# Reading a nanobody's interface with ClpS

The target is ClpS from Pseudomonadota, an adapter protein that delivers substrates to the ATP-dependent Clp protease. The site combines a partly acidic loop with helices bearing hydrophobic and polar side chains.

Target sequence: MPDEPPVPPVKPPTQPARDGGAGGAVVAERKAQRVKPPSLYQVVLLNDDYTPMEFVVMVLQHYFQRDLETATHIMLKIHHEGRGVCGVYPKDVAATKVELVLAAARRDGHPLQCIMEAA

Starting nanobody: EVQLVESGGGVVQPGGSLRLSCAASGFTVSKAFMSWVRQAPGKGPEWVSRISGFGGRTYYADSVKGRFTISRDNSKNTLYLQMNSLRPEDTALYYCARWKIGGLTPLSSSQGTLVTVSS

Here is the predicted structure of the unmutated complex.
Amino acid sequence: MPDEPPVPPVKPPTQPARDGGAGGAVVAERKAQRVKPPSLYQVVLLNDDYTPMEFVVMVLQHYFQRDLETATHIMLKIHHEGRGVCGVYPKDVAATKVELVLAAARRDGHPLQCIMEAA
Amino acid sequence: EVQLVESGGGVVQPGGSLRLSCAASGFTVSKAFMSWVRQAPGKGPEWVSRISGFGGRTYYADSVKGRFTISRDNSKNTLYLQMNSLRPEDTALYYCARWKIGGLTPLSSSQGTLVTVSS
């Protein structure tokens, strides 16, 4: 009967690049870094009395790559709490996402508000 | 133009069944967050059932759970409420509603169809 040897030290599973590592959580510990440390911004959606819930879910899926369950959860948070964080990005990426979301909302006739804040 | 037109109300004896329909135009029911709401005489509105847009997850008030079923037919852009084991306390004006990201009132609602449960 072959003995099952003690497992050698498991190579650490390299990190959970579930989200491709773009998430601010991976780099949440921003140490004192070089000359220009990255500035991260969170993109936030706000509620209003006119934008359909399904439009907000679509925005979260399309512009922020959230799956349906996560997008619905964030949408409900916006509904109940007045705001919800859609994602965290470098400044220029966050600004681009804000512009794209506002353009999509206005194209469909919705007053949806989207802002960015230092993370 | 968004319209919601309901039908299927009427008078039924306790223990009976009815199916309400809510035909929608101007938006896609299968993507929308829709609900059935009822208002009994002399009372405020009470949500009865909700169906989330994508994914179609359903929710029910405790008072109707197990007796009522919300559903939709995407080919007809129509929302349904199957009501079984009806009781006199289910007597109310029933209407369907499409929800918005903020506030406590719907974005759109139908005018309502009366359901009367009495011997």

Every structure and binding outcome here comes from computational prediction rather than measurement. Each variant is built on and compared with the reference, the best design so far. Numbering is sequential along each chain, not by an antibody scheme, and residues belong to the nanobody unless marked as the target's.

## CDR3 and its base

Q: What does G103Q do in CDR3, the third binding loop?

A: Computed binding goes down sharply. G103 only grazes target D49 and H79, and with glutamine no reliable pose emerges. The loop may need glycine's small size or backbone freedom.

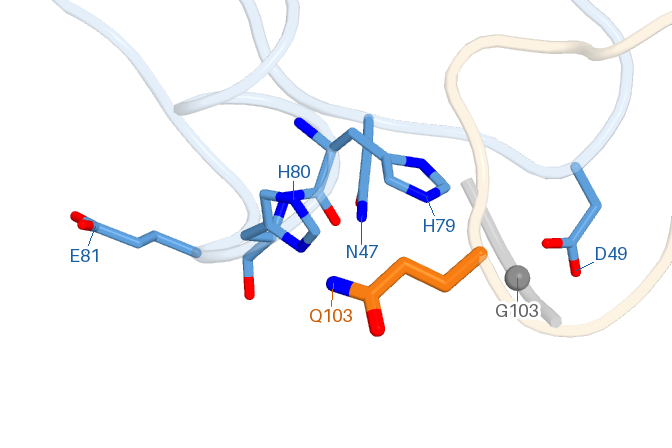
G103Q overlaid on the earlier pose near target D49 and H79, with the old side chain gray, the new orange and target residues blue. In every panel, a dashed line is a polar contact in that particular model; a bond that most other predictions lack is treated as absent in the text.

Q: How do R98Y, G103H and L107I fare together?

A: Predicted affinity decreases greatly. In the reference, R98 rests against target P52 and forms a salt bridge with target E54, while L107 meets target Y50 and P52. Tyrosine cannot supply that charge, but the variant cannot be placed confidently and no substitution is isolated.

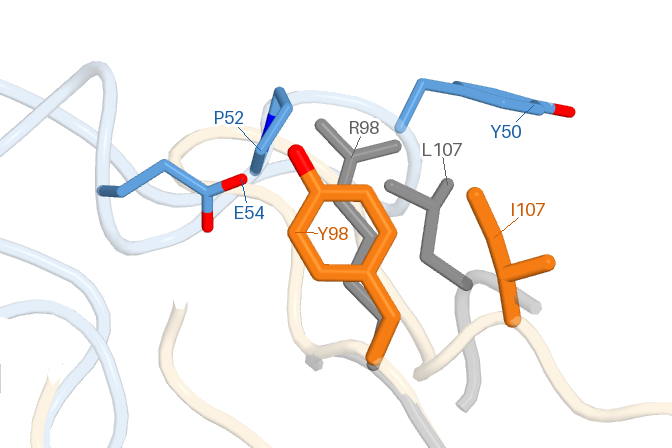
L107I and R98Y overlaid on the earlier pose, with target Y50, P52 and E54.

Q: What about R98K alone?

A: The variant is far less likely to bind, by the model, and lacks a dependable pose. Lysine keeps the charge, so arginine's reach and flat guanidinium group probably matter against target E54 and P52.

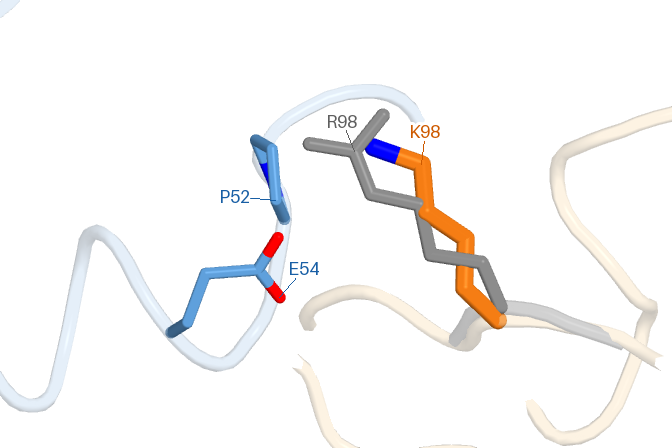
R98K overlaid on the earlier pose, with target P52 and E54.

Q: What follows from G103S?

A: It is predicted to diminish binding severely. Even small serine leaves no trustworthy pose, suggesting that the loop beside target D49 and H79 takes a shape best suited to glycine.

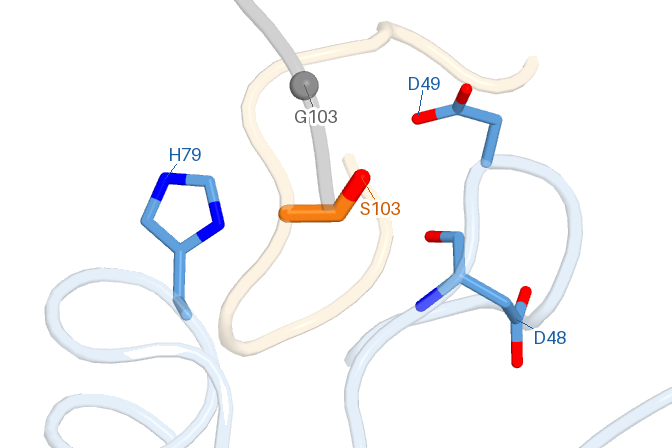
G103S overlaid on the earlier pose, with target D48, D49 and H79.

## CDR1, CDR2 and the middle of CDR3

Q: What happens with K31I and G55S?

A: Computed binding goes up, and this variant becomes the reference. Where K31 brushed target E54, I31 settles against it; position 55 still only skims target L68. The pose shifts, bringing R50 against target P6. Isoleucine's branched surface may help, though neither substitution is tested alone.

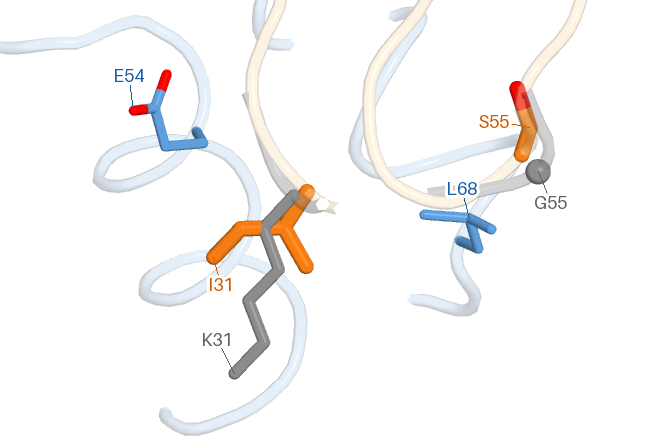
K31I and G55S near target E54 and L68, with the old binder overlaid on the new pose.

Q: How does A32Y with K100V compare?

A: Predicted affinity decreases steeply. A32 lay at the edge of target E54, and K100 against target D49 and Y50; the variant has no credible placement. Tyrosine may crowd the interface, but valine could also contribute.

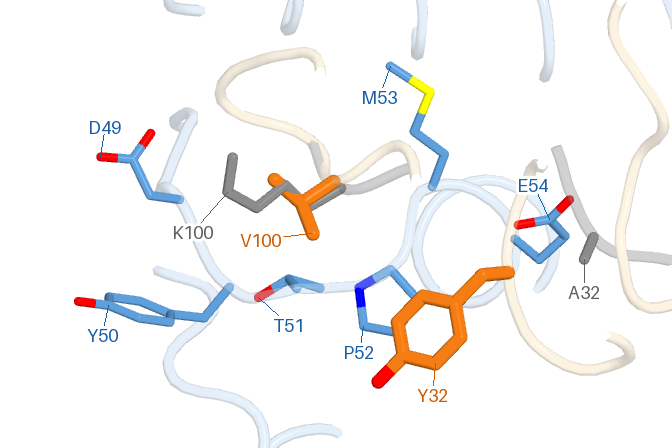
K100V and A32Y with target D49, Y50 and E54.

Q: What is the effect of I101L?

A: Computed binding goes down. Leucine keeps the backbone hydrogen bonds to target T51 and H79 and still nestles among target V56, M75 and I78, but loses packing against target D48 and H79. Moving the side chain's branch apparently loosens the fit in this loop.

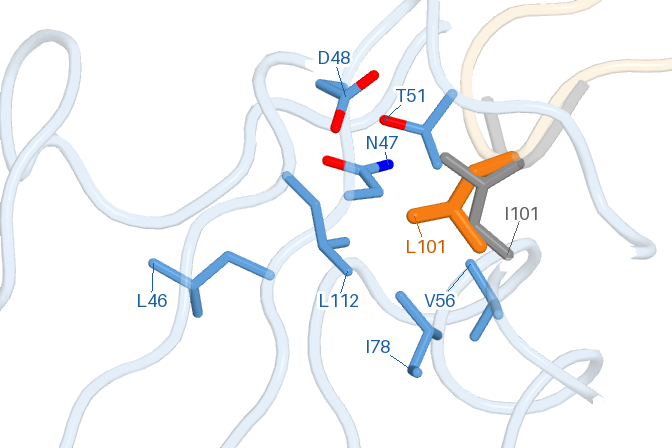
I101L with target N47, D48, T51, V56 and I78.

Q: And G102K?

A: By the model, this variant is less likely to bind. The backbone hydrogen bond to target D48 survives, and lysine adds contact with target N47, D48 and D49. K100 gains a salt bridge to target D49 but leaves target Y50, a loss that may outweigh the additions.

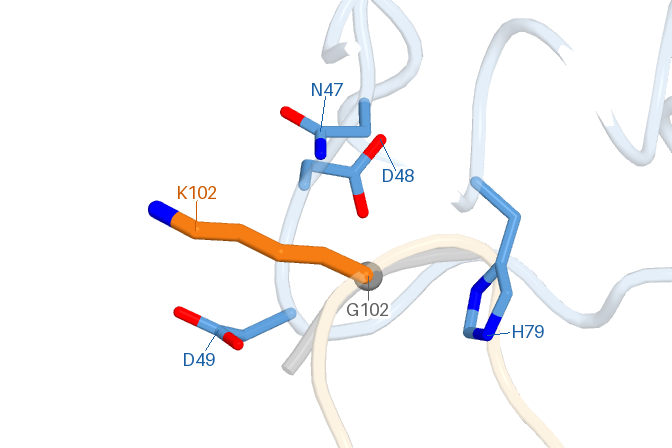
G102K with target N47, D48, D49 and H79.

Q: What do Y59D and L104W do?

A: Predicted affinity is essentially unchanged, so the reference stays. Y59 and L104 only grazed target E4 and V10, respectively, and neither replacement makes lasting contact. The shifted pose also parts R50 from target P6 and K100 from target Y50, so the latter loss is not always costly.

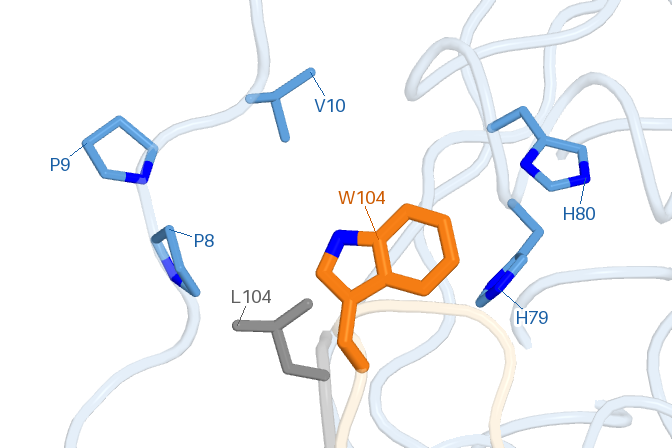
L104W with target P8, P9, V10, H79 and H80.

Q: What comes of combining K100T, I101L and L107P?

A: The combination is predicted to boost binding and becomes the reference. T100 keeps lysine's contacts with target D49 and Y50, adds target T51, and hydrogen-bonds to the backbone of target D49. L101 retains its backbone bonds with less packing, while P107 withdraws from target Y50 and P52. As the pose shifts, F54 gains target V57 and R50 loses target P6. Since I101L alone was unfavorable, the benefit presumably depends on the accompanying substitutions.

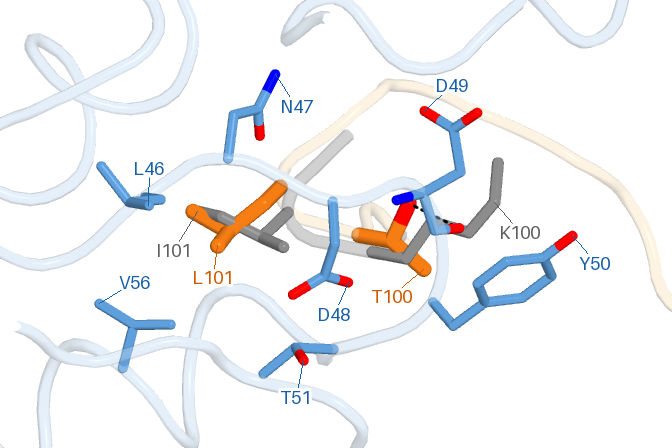
I101L and K100T with target N47, D49, Y50, T51 and V56.

## CDR2 and the neighboring loops

Q: How does S52E fare?

A: Predicted affinity increases, making this the reference. S52 had no consistent partner; the longer glutamate just reaches target T72, and F54 gains contact with target E54. These modest changes do not clearly explain the gain.

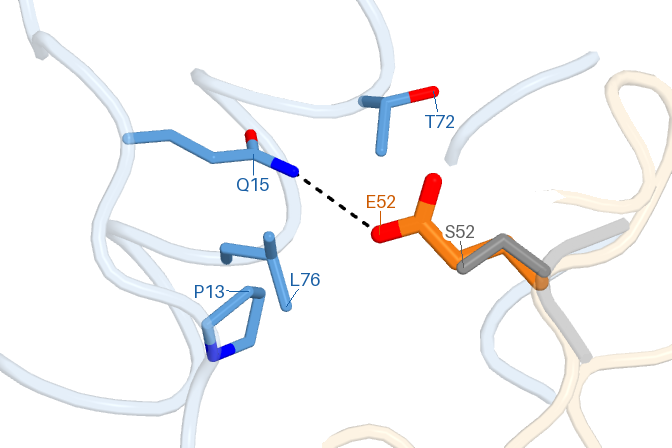
S52E with target P13, Q15, T72 and L76.

Q: What results from S55R, R98Y and G103N?

A: Computed binding goes down. In a shifted pose, R55 lies against target L68 and T72 and forms a salt bridge with target E69. However, Y98 loses arginine's hold on target P52 and E54, I31 leaves target M58, and N103 merely brushes target D49. The new bridge seemingly cannot offset changes at sensitive positions 98 and 103.

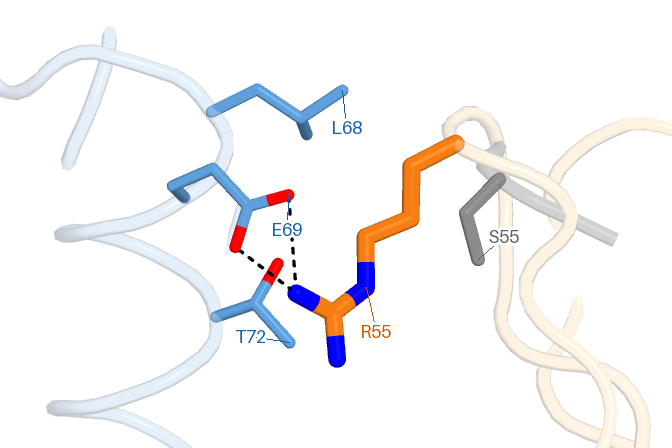
S55R with target L68, E69 and T72.

Q: How do F54S, S55G and L104P compare?

A: They are predicted to diminish binding. F54 covered target E54, V57, M58 and L68, whereas small serine retains only the last. G55 and P104 make only glancing contacts. The pose moves, adding packing at T100 and L101 but separating I31 from target M58 and breaking G102's hydrogen bond to target N47. Lost hydrophobic contact is a plausible cause.

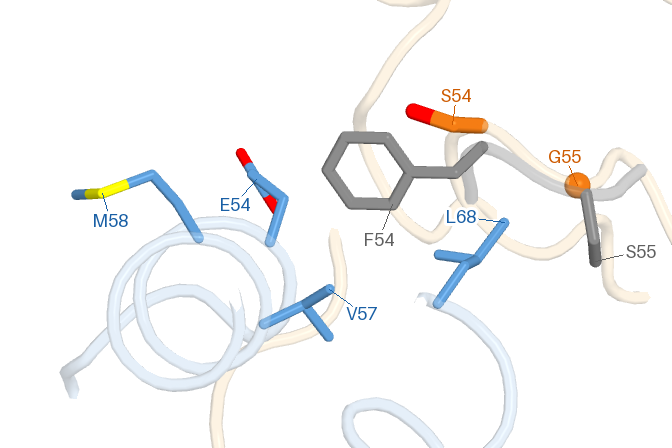
F54S and S55G with target E54, V57, M58 and L68.

## The helical face and its rim

Q: What happens with A32N, F33N and T105L?

A: Binding becomes much less likely, by the model, with no reliable pose. F33 spanned target M53, E54, V57, T72 and M75, a largely hydrophobic patch that probably suits asparagine poorly. A32 made little contact and T105 nothing steady, yet their substitutions may contribute.

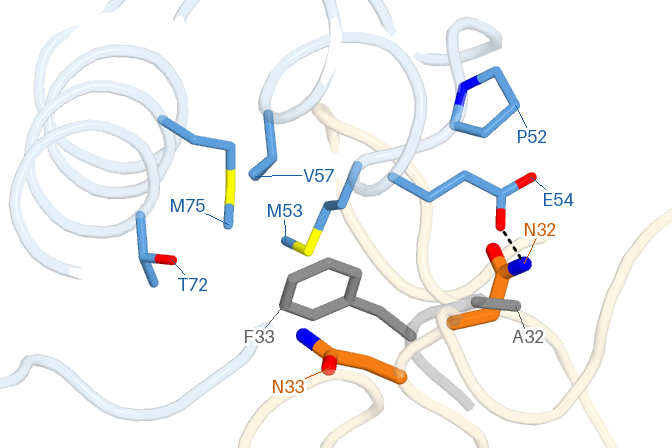
F33N and A32N with target M53, E54, V57, T72 and M75.

Q: What about F54Y, S55G and T100K?

A: Computed binding holds about level, and the reference stands. Y54 keeps most of phenylalanine's packing and hydrogen-bonds to the backbone of target E54. K100 lies along target Y50, T51 and P52 without threonine's hydrogen bond. In the shifted pose, G55 is out of contact and I31 loses target M58. Gains and losses may cancel.

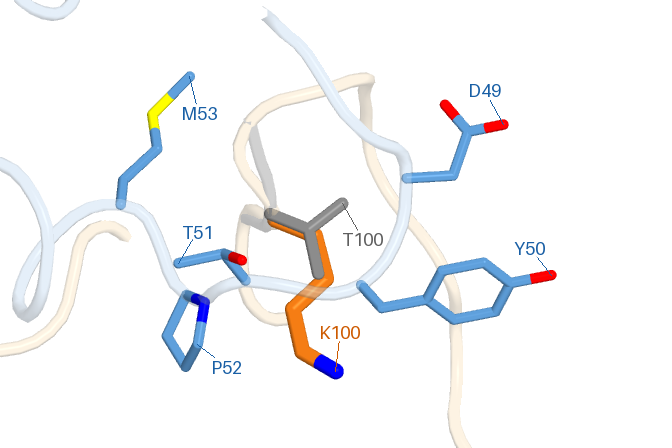
T100K with target D49, Y50, T51 and P52.

Q: What do F54R, R57Y and P106W change?

A: Predicted affinity scarcely moves, so none is kept. R54 gives up the aromatic packing, only skimming target L68, and I31 leaves target M58. Position 57, previously unengaged, now hydrogen-bonds to target E69, perhaps compensating. Position 106 remains without a steady partner.

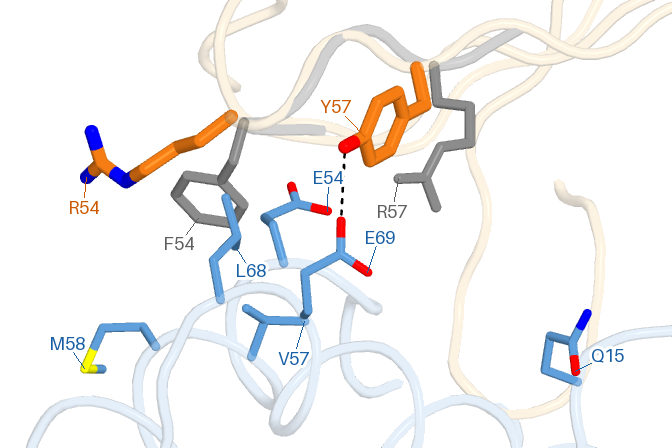
F54R and R57Y with target V57, M58, L68 and E69.

Q: What is the effect of A32D?

A: Computed binding goes down markedly. Both side chains only graze target E54, but the pose shifts and I31 loses target M58. Tyrosine and asparagine here also accompanied large losses, suggesting limited room; aspartate may additionally repel target E54.

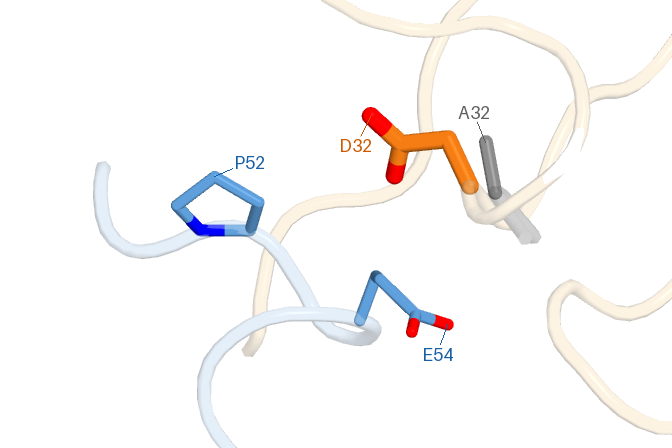
A32D with target P52 and E54.

Q: How do R50Y, T100Q and L104F fare?

A: The variant is about as likely to bind, by the model, and is not adopted. The nanobody's new Y50 meets target V7, and the shifted pose brings E52 against target T72. Q100 keeps threonine's packing but lacks its hydrogen bond, possibly offsetting those gains. Position 104 stays unengaged.

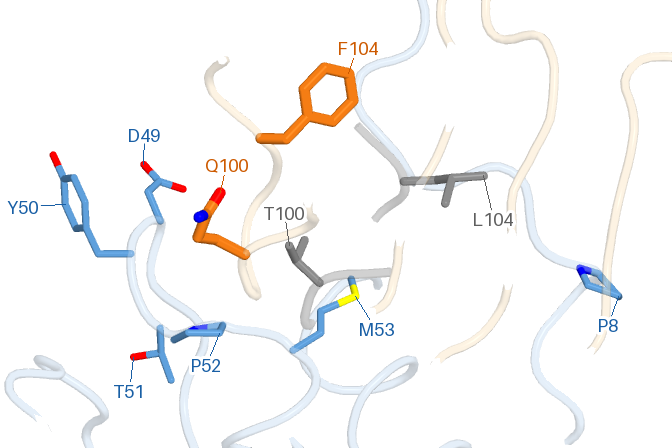
T100Q and L104F with target P8, D49, Y50 and T51.

## The whole interface

The best design carries K31I, S52E, G55S, K100T, I101L and L107P. Its interface is confidently modelled, and its predicted binding is far stronger than the starting nanobody's.

Final sequence: EVQLVESGGGVVQPGGSLRLSCAASGFTVSIAFMSWVRQAPGKGPEWVSRIEGFSGRTYYADSVKGRFTISRDNSKNTLYLQMNSLRPEDTALYYCARWTLGGLTPPSSSQGTLVTVSS

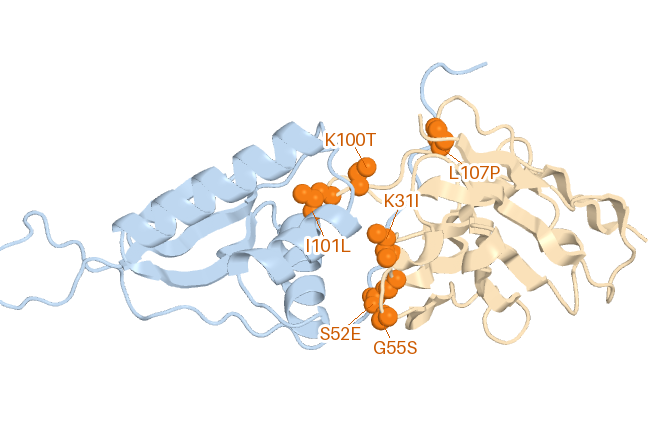
The final complex, with the target pale blue, the binder pale orange and side chains that differ from the start as orange spheres.

The predictions favor a CDR3 whose backbone at W99, position 101 and G102 hydrogen-bonds to target M53, T51 and D48, respectively. They favor arginine at 98 against target P52 and E54, and a branched hydrophobic residue at 101 among target V56, M75 and I78, with leucine coming out ahead only alongside T100 and P107.

On the helices, the favored design places hydrophobic I31, F33 and F54, with glutamate at 52 near target T72. Positions 54 and 100 accept some alternatives in combination. The predictions argue against replacing R98, even with lysine, adding side chains at G102 or G103, or putting aspartate at 32. Less certainly, they also disfavor other larger residues at 32 and small polar ones at 33 or 54.